Q: An aspartate at the head of three in a row marks an acidic loop on the target, an acyl carrier protein from Alphaproteobacteria. The binder is a nanobody, numbered sequentially along its chain.

Target sequence: MTEAEIIDRIEALVRDELDDDAISIQRSTRAVDVPGWDSLAHVRIVVAIERAFGVRFPMSAIGDVRDVGGLVDLIRRTA

Starting nanobody: EVQLVESGGGLVEAGGSLRLSCVASGLTFSSQGMAWFRQVPGQEREFVSHISRKSGITYYADSVKGRFTISRDNAKNAMYLQMNELKPDDTAVYYCAALRRGAKSIYSPDEYAFWGQGTQVTVSS

This is the structural model for those sequences.
């Protein structure tokens, strides 16, 4: 999968989880930049990503993610 | 077969109110972001309002903000537009539309996969 395809899938998952079809994300997007993406939503979004990509992230890696780019990199390393 | 059917249009004097309805069939309505657009002959369809699939967030064009209210009832597969303080400039055919999968914007007609046939709203002065 290309990075763009991964980002598109993450965007769809975030839109669904936060119930906001206007959300747009890119590699540099941080959770704090997205309305409703608080710490509880973050956990749900990460779980949704694991299910969608068929991956399982180490707990420490989840806590270290700073932006969407970090999620992309983590997906690629774990897949 | 997906169908979106608008109703509630008509003739109303300026300052009046109308409530539009859109009833959907043939799709999983609760999975669809929905919008209203309007069109004056000879012009492109203009975004009016959008409502998220679970009613968590709404968006409005600046020209209607504070006067129009979008809502939905997922149990009835229906979306509504309450139109208050109507102006002659609100005269148009109003369309309901369902957002396509993978849409990149809620504002562009090109991002909507399913459309109703429209209902005429005419505001006289």
């Amino acid at each position: 999968m290309t990075e763009a395809e991964i980002i598109d899938r993450i965007e769809a998952l975030v839109r669904d989880e936060l119930d906001d079809d206007a959300i747009s994300i890119q590699r540099s997007t941080r959770a704090v930049d997205v309305p409703g993406w608080d710490s509880l939503a973050h956990v749900r979004i990460v779980v949704a990503i694991e299910r969608a990509f068929g991956v399982r992230f180490p707990m420490s890696a989840i806590g270290d993610v700073r932006d969407v780019g970090g999620l992309v990199d983590l997906i690629r390393r774990t897949a | 077969e997906v169908q979106l059917v608008e109703s509630g249009g008509g003739l109303v004097e300026a300052g009046g109110s109308l409530r539009l309805s859109c009833v959907a069939s043939g799709l999983t309505f609760s999975s669809q972001g929905m919008a209203w657009f309007r069109q004056v002959p000879g012009q492109e369809r203009e975004f009016v309002s959008h409502i998220s699939r679970k009613s968590g967030i709404t968006y409005y064009a600046d020209s209607v903000k504070g006067r129009f209210t979008i809502s939905r009832d997922n149990a009835k597969n229906a979306m509504y537009l309450q139109m208050n303080e109507l102006k002659p400039d609100d005269t148009a055919v109003y369309y309901c539309a369902a957002l396509r999968r993978g849409a990149k914007s809620i504002y562009s007609p090109d991002e909507y996969a399913f459309w109703g046939q429209g209902t005429q709203v005419t505001v006289s002065s």

How do they meet?

A: That aspartate is target Asp19, followed by Asp20, Asp21 and Ala22. The binder's CDR2 loop gathers around the aspartates, while CDR3 touches Asp21, Ala22 and the preceding helix, including Arg15. All structures and binding effects here come from computation, not measurement. Each variant is compared with the template, the best design so far.

Q: In CDR2, Gly56 hydrogen-bonds to target Asp19 through its backbone. Does Gly56Ser gain or lose affinity?

A: It gains predicted affinity and becomes the template. Ser56 keeps the backbone bond, adds a side-chain one and packs against Asp19, which binder Ser55 now bonds too. A small hydroxyl probably suits a carboxylate that can accept several hydrogen bonds.

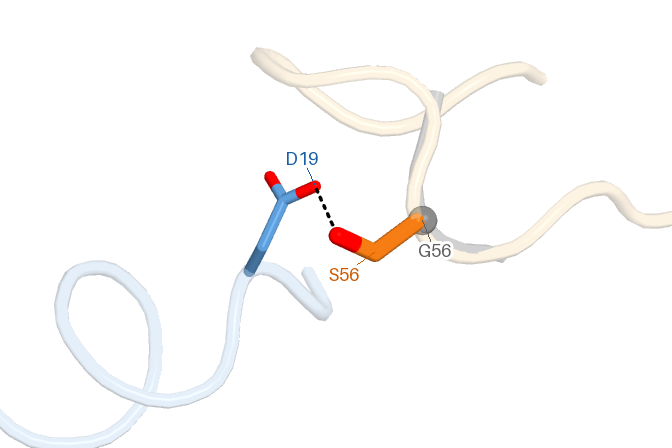
Gly56Ser beside target Asp19, with the old side chain gray, the new one orange and target residues blue. Dashes in these pictures mark polar contacts in a single prediction; the discussion ignores those that don't recur across predictions.

Q: Tyr59 in CDR2 hydrogen-bonds to target Asp20 and rests against Ala22. Could Tyr59Leu boost binding?

A: No, predicted binding falls sharply, and no reliable complex emerges. Leucine has neither the hydroxyl nor the long aromatic side chain, so both contacts may be out of reach.

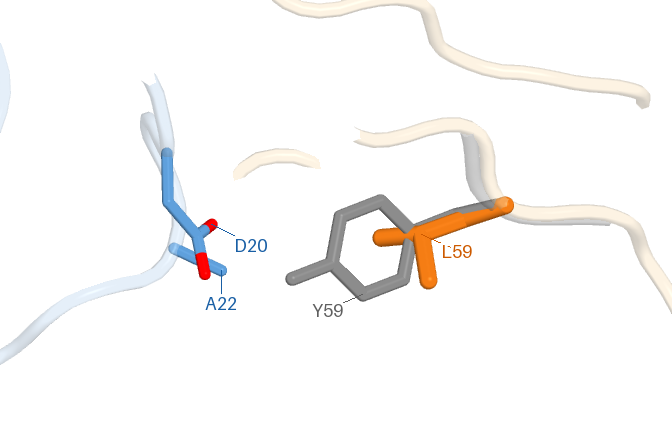
Tyr59Leu laid onto the template's pose, with target Asp20 and Ala22.

Q: Arg53 forms salt bridges with target Asp16 and Asp21, Lys104 with Asp8 and Glu11; Ser56 bonds Asp19 and Tyr59 bonds Asp20. How does Arg53Ser/Ser56Gly/Tyr59Leu/Lys104Arg affect the bound state?

A: The modelled bound state is greatly destabilised, with no dependable placement. Tyr59Leu does that alone, so little can be learned about the other replacements.

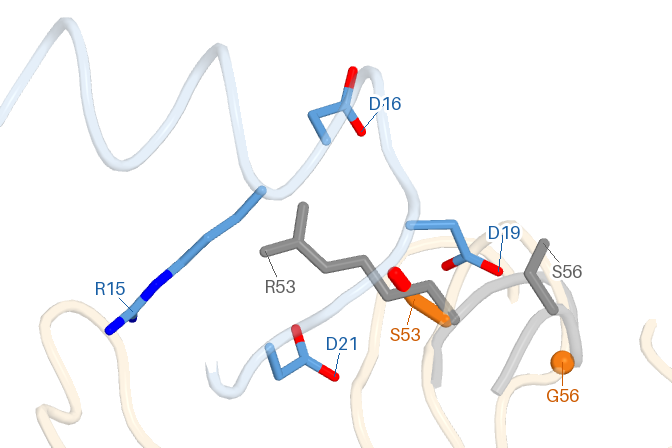
Arg53Ser and Ser56Gly laid onto the template's pose, with target Arg15, Asp16, Asp19 and Asp21.

Q: Ser52 in CDR2 hydrogen-bonds to both the side chain and backbone of target Asp19, and Tyr59 to Asp20. Could Ser52Asn/Tyr59Phe give a tighter hold?

A: No, a far looser hold is predicted, and the binding geometry is uncertain. Asparagine may be too large for serine's place, and phenylalanine lacks the hydroxyl for Asp20. Either could be responsible.

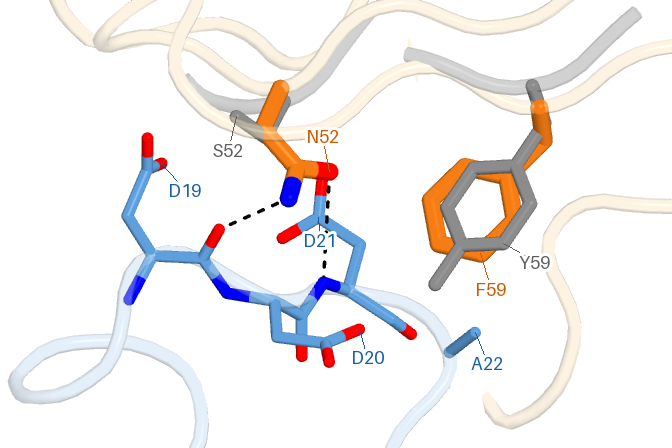
Ser52Asn/Tyr59Phe with target Asp19 through Ala22.

Q: Ser56 bonds target Asp19, and the backbone of Ala103 in CDR3 bonds Arg15. Is Ser56Leu/Ala103Ser predicted to bind more strongly?

A: No, it is predicted to bind more weakly. Both backbone bonds survive, but Leu56 has no side-chain bond to Asp19. That loss is a plausible cause, though the pair cannot be separated here.

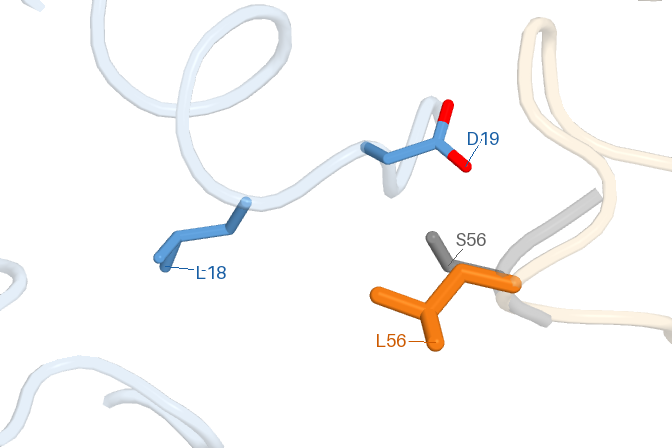
Ser56Leu beside target Leu18 and Asp19.

Q: Gly33 in CDR1 only grazes target Asp21. What does Gly33Ile do to the interaction?

A: It loosens the predicted interaction. Ile33 packs against Asp21 and the binder's Lys104 backbone bonds target Arg15, but binder Leu99 leaves Asp21, and Ser55 and Ser56 each lose a contact with Asp19. The bulky branched chain probably crowds its neighbours.

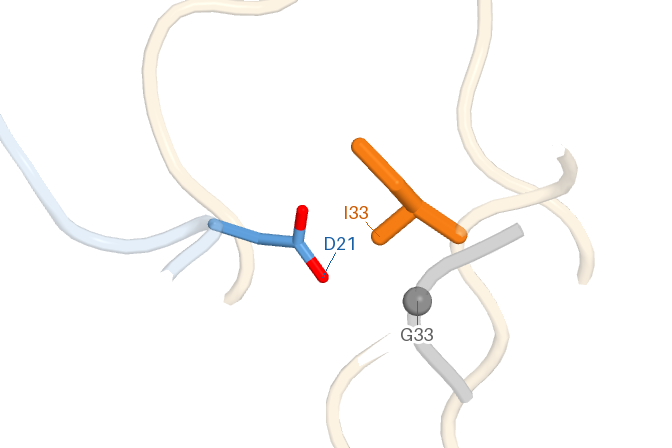
Gly33Ile beside target Asp21.

Q: Ser52 and Ser56 both offer hydroxyls to target Asp19. Does Ser52Lys/Ser56Ala gain or lose affinity?

A: It loses a great deal of predicted affinity, leaving no trustworthy pose. Lysine complements the charge, but both hydroxyls are gone, and its long chain may not fit.

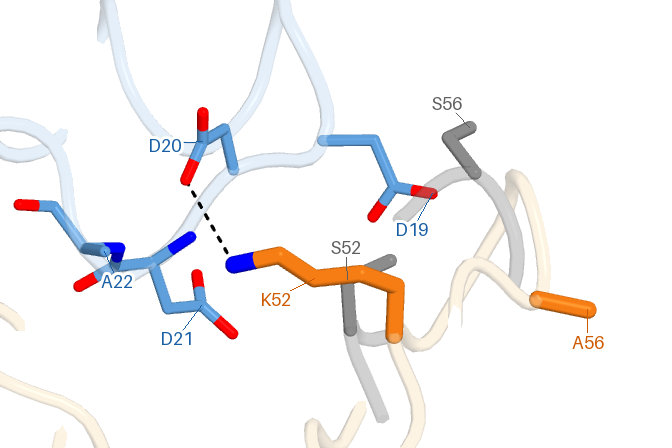
Ser52Lys/Ser56Ala with target Asp19 through Ala22.

Q: Could Ser52Leu alone, replacing the serine that bonds target Asp19 twice, boost binding?

A: No, it is predicted to weaken binding severely, and the model finds no convincing arrangement. Leucine's side chain cannot make either bond and probably brings too much bulk against the aspartate.

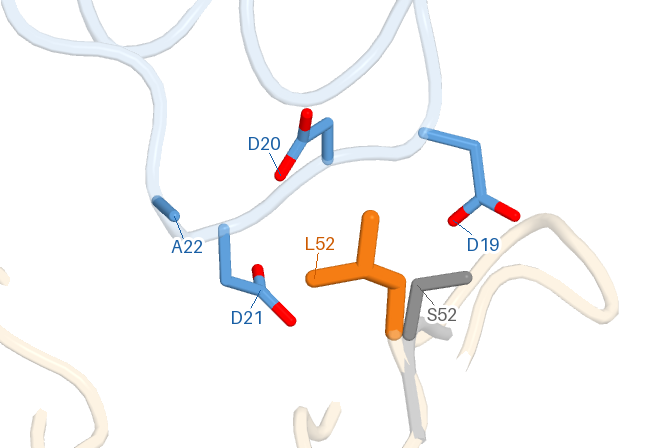
Ser52Leu laid onto the template's pose, with target Asp19 through Ala22.

Q: In CDR2, Ile51 brushes target Asp21 and Ile57 packs against Asp20. How would you characterise the impact of Ile51Leu/Ile57Thr?

A: The predicted bound state is essentially unaltered, and the template stays. Leu51 remains marginal, while Thr57 keeps the packing and bonds the backbone of Asp19. An extra hydrogen bond need not pay, perhaps because it replaces one with water.

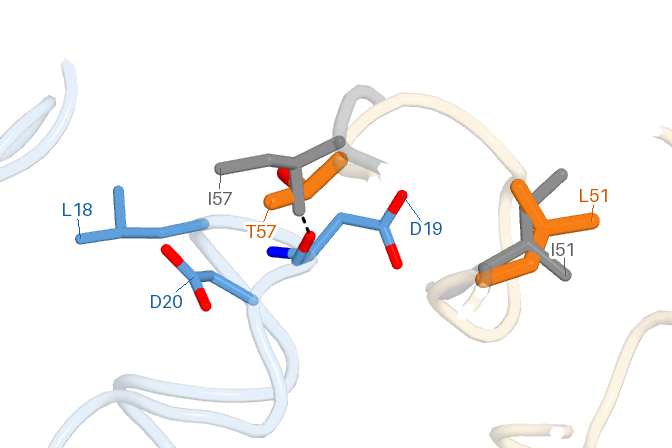
Ile51Leu/Ile57Thr with target Leu18, Asp19 and Asp20.

Q: Arg53 pairs with target Asp16 and Asp21, Lys54 lies against Asp19, Ile57 against Asp20, and Ile106 in CDR3 against Asp21 and Ala22. Could Arg53Leu/Lys54Arg/Ile57Arg/Ile106Pro tighten the hold?

A: No, the predicted hold stays similar, so none is kept. Leu53 loses both salt bridges but retains its backbone bond to Asp19. Arg54 bonds the backbone of target Asp16, Arg57 pairs with Asp20 and bonds the backbone of target Pro35, and Pro106 packs as before. Gains may be offsetting losses.

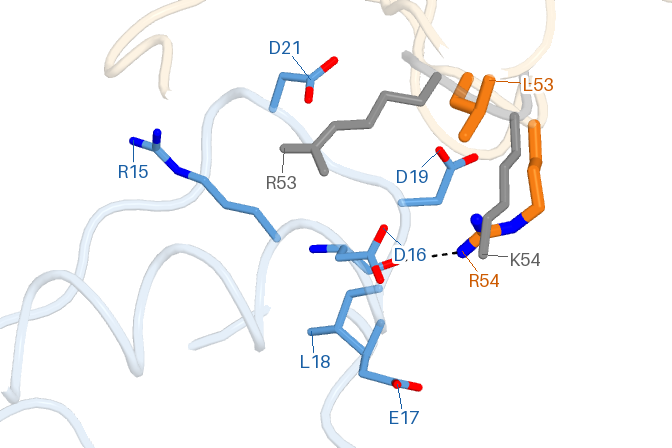
Arg53Leu and Lys54Arg with target Arg15 through Asp19, and Asp21.

Q: Ser56 bonds target Asp19 through backbone and side chain. Is Ser56Leu by itself predicted to bind more strongly?

A: No, it comes out weaker in the prediction. Leu56 still packs on Asp19 and bonds it through the backbone, but the hydroxyl bond goes, as does that from binder Ser55. Hydrophobic contact seems a poor substitute, and this could account for the earlier result with Ala103Ser.

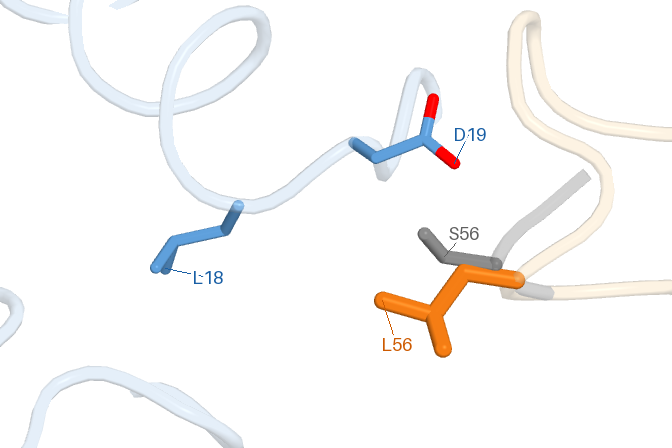
Ser56Leu alone, beside target Leu18 and Asp19.

Q: Leu99 in CDR3 packs against target Asp21, and Ser56 bonds Asp19. Say what Ser56Gly/Leu99Arg does to the interaction.

A: The modelled interaction loosens. Arg99 forms a salt bridge with Asp21 but approaches the like charge of target Arg15, while Gly56 scarcely reaches Asp19. Undoing the helpful serine may be explanation enough, so the arginine's own effect is unclear.

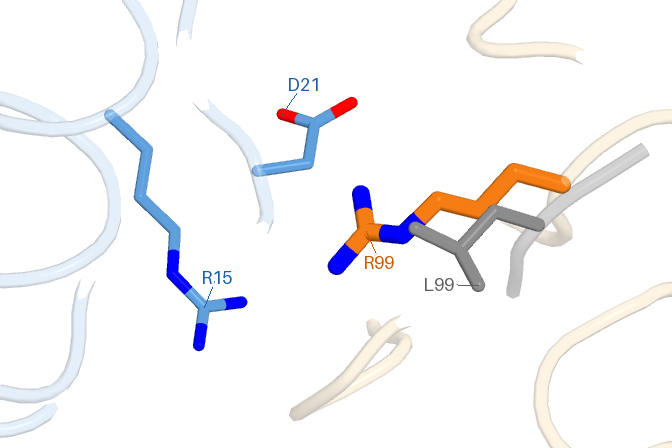
Leu99Arg with target Arg15 and Asp21.

Q: Lys54 and Ser56 both pack against and hydrogen-bond to target Asp19. Does Lys54Asp/Ser56Arg gain or lose affinity?

A: It loses predicted affinity heavily. Asp54 puts a negative charge beside Asp19, and Arg56 makes no salt bridge to replace the hydroxyl bond. Binder Arg53 switches its pairing from Asp21 to Asp19, and Ser55 lets go. Repulsion and the missing serine probably both contribute.

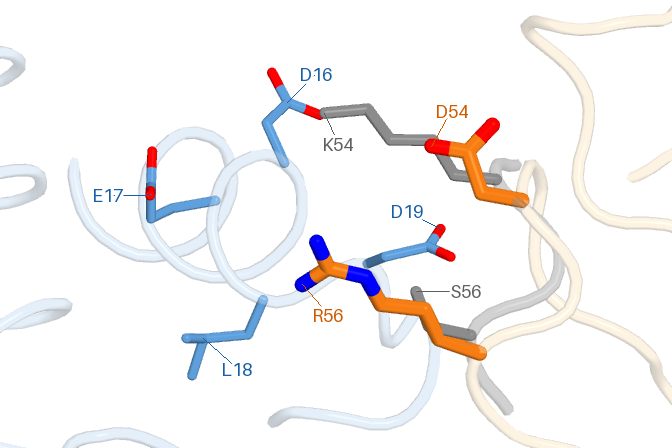
Lys54Asp/Ser56Arg with target Asp16 through Asp19.

Q: Ile106 lies against target Asp21 and Ala22. Could Ile106Pro alone boost binding?

A: No, it is predicted to reduce binding. Pro106 touches the same residues, and the binder's Lys104 backbone bonds target Arg15, while Ser55 loses its bond to Asp19. These contacts give no clear explanation. Proline may constrain CDR3, a cost the earlier four-replacement variant perhaps masked.

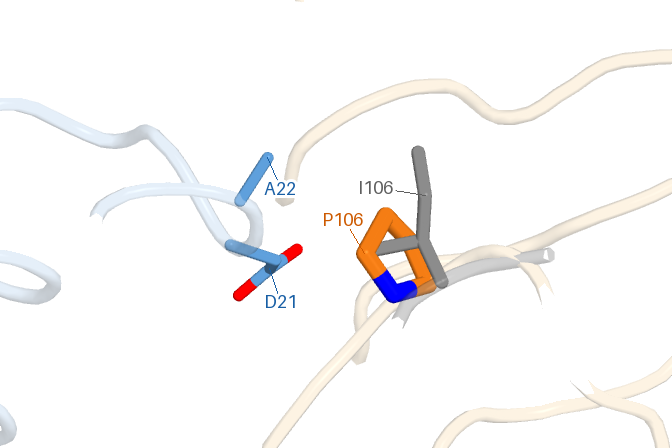
Ile106Pro with target Asp21 and Ala22.

Q: Ile57 packs against target Asp20, and Gly102 in CDR3 just brushes Arg15. How does Ile57Val/Gly102Ala affect the bound state?

A: The bound state is predicted to be stabilised, and this becomes the template. Val57 and Ala102 touch the target much as their predecessors do, so contacts do not explain it. Alanine might steady CDR3, but neither replacement is isolated.

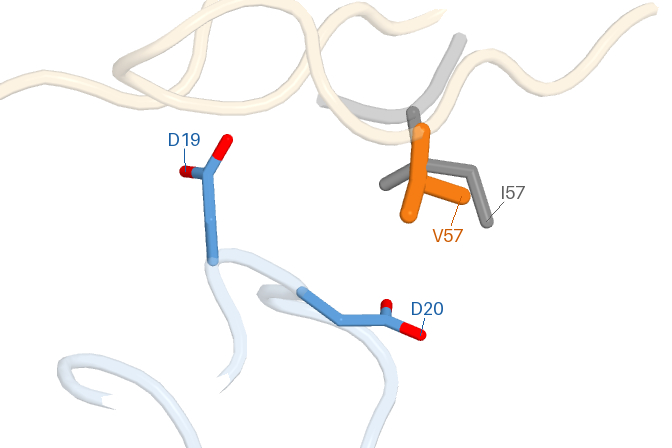
Ile57Val with target Asp19 and Asp20.

Q: Gly33 grazes target Asp21, Lys54 packs on Asp19 and bonds it through the backbone, and Arg101 and Ala113 in CDR3 make no lasting contact. Could Gly33Ala/Lys54Asn/Arg101Ala/Ala113Leu tighten the hold?

A: Yes, a tighter hold is predicted, and all four enter the template. Asn54 keeps lysine's contacts, Ala33 still only grazes Asp21, and Ala101 and Leu113 stay clear. Binder Tyr59 gains packing on Asp20, while His50 loses its hold on Asp21. The loops may settle differently, but no single replacement can be credited.

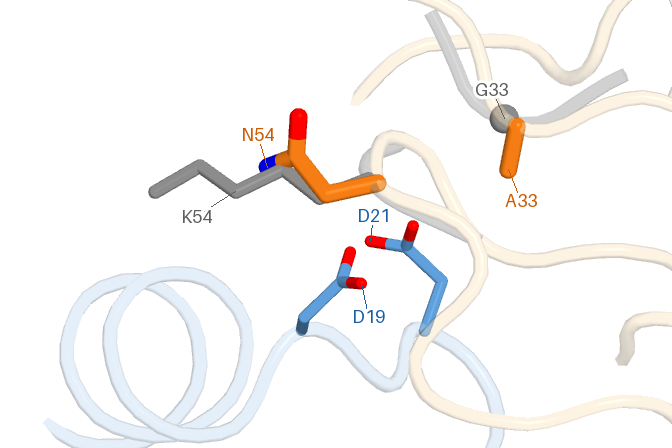
Gly33Ala and Lys54Asn with target Asp19 and Asp21.

Q: Ser56 bonds target Asp19, and Ile106 covers Asp21 and Ala22. Is Ser56Arg/Ile106Asn predicted to bind more strongly?

A: No, it appears to bind far more weakly, with no well-defined pose in the prediction. It gives up a hydroxyl and a nonpolar contact together, and either loss could matter.

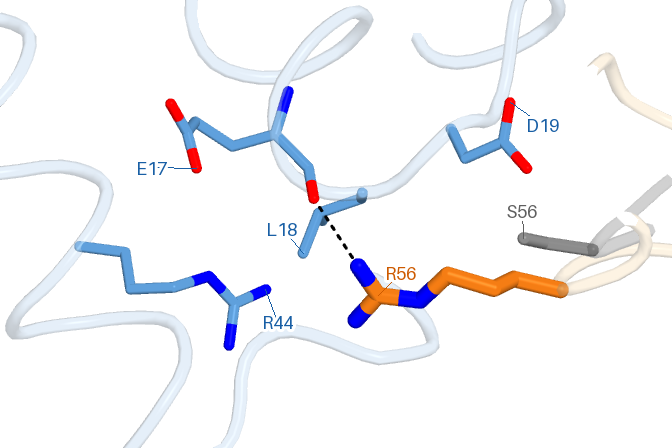
Ser56Arg with target Glu17, Leu18, Asp19 and Arg44.

Q: Ser52 still makes its two hydrogen bonds to target Asp19. What does Ser52Asp do to the interaction?

A: It greatly loosens the predicted interaction, and the binder cannot be placed reliably. A carboxylate normally cannot donate those bonds and would probably repel the acidic loop.

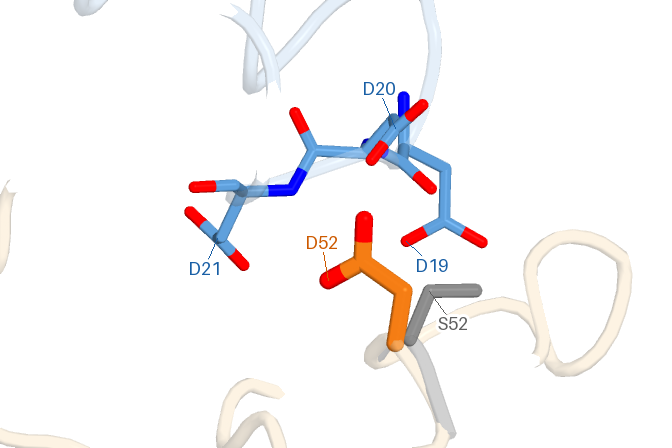
Ser52Asp laid onto the template's pose, with target Asp19, Asp20 and Asp21.

Q: Does Ser52Arg, replacing that same partner of target Asp19, gain or lose affinity?

A: Predicted affinity drops steeply, again without a credible complex. Since positive, negative and nonpolar replacements all fare badly here, serine's small size and precisely placed hydroxyl seem to matter more than charge.

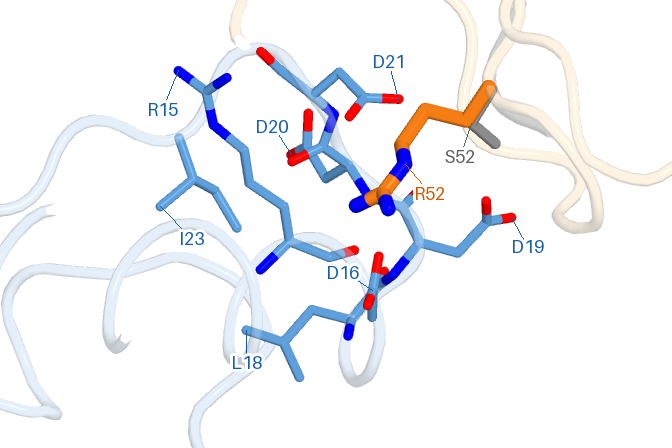
Ser52Arg laid onto the template's pose, with target Arg15, Asp16, Leu18 through Asp21, and Ile23.

Q: Which design is best overall?

A: The one carrying Gly33Ala/Lys54Asn/Gly56Ser/Ile57Val/Arg101Ala/Gly102Ala/Ala113Leu. It is predicted to bind far better than the starting nanobody, with a confidently modelled interface.

Final nanobody: EVQLVESGGGLVEAGGSLRLSCVASGLTFSSQAMAWFRQVPGQEREFVSHISRNSSVTYYADSVKGRFTISRDNAKNAMYLQMNELKPDDTAVYYCAALRAAAKSIYSPDEYLFWGQGTQVTVSS

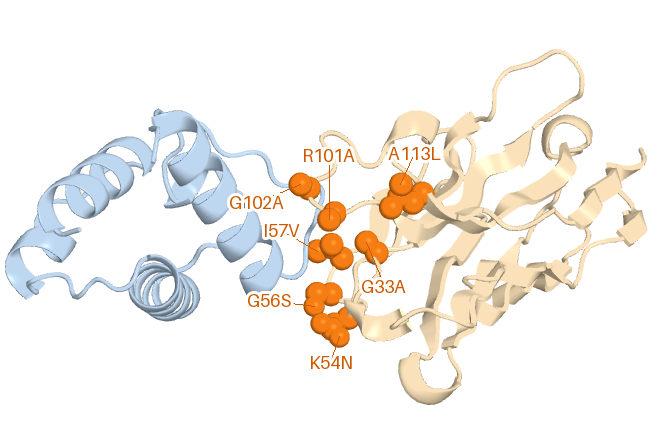
The whole final complex, with the target pale blue, the binder pale orange and side chains that differ from the start as orange spheres.

Q: What does this target want from a binder?

A: The predictions favor a close ring of hydrogen-bond donors around target Asp19: serines at binder positions 52 and 56, supported by the backbones of 53, 54 and 56. They favor tyrosine at 59, reaching target Asp20 and Ala22, and nonpolar packing from Val57 on Asp20, Leu99 on Asp21 and Ile106 on Asp21 and Ala22. Binder Arg53 pairs with target Asp16 and Asp21, though other changes may compensate for its loss, and the Ala103 backbone bonds target Arg15. Positions 54 and 57 accept several side chains in combination with other replacements.

The predictions argue against bulk at 33, 52 or 56, leucine at 59, proline alone at 106, and negative charge beside Asp19. Acidic as the site is, added positive charge is no shortcut: they favor small, well-placed hydroxyls.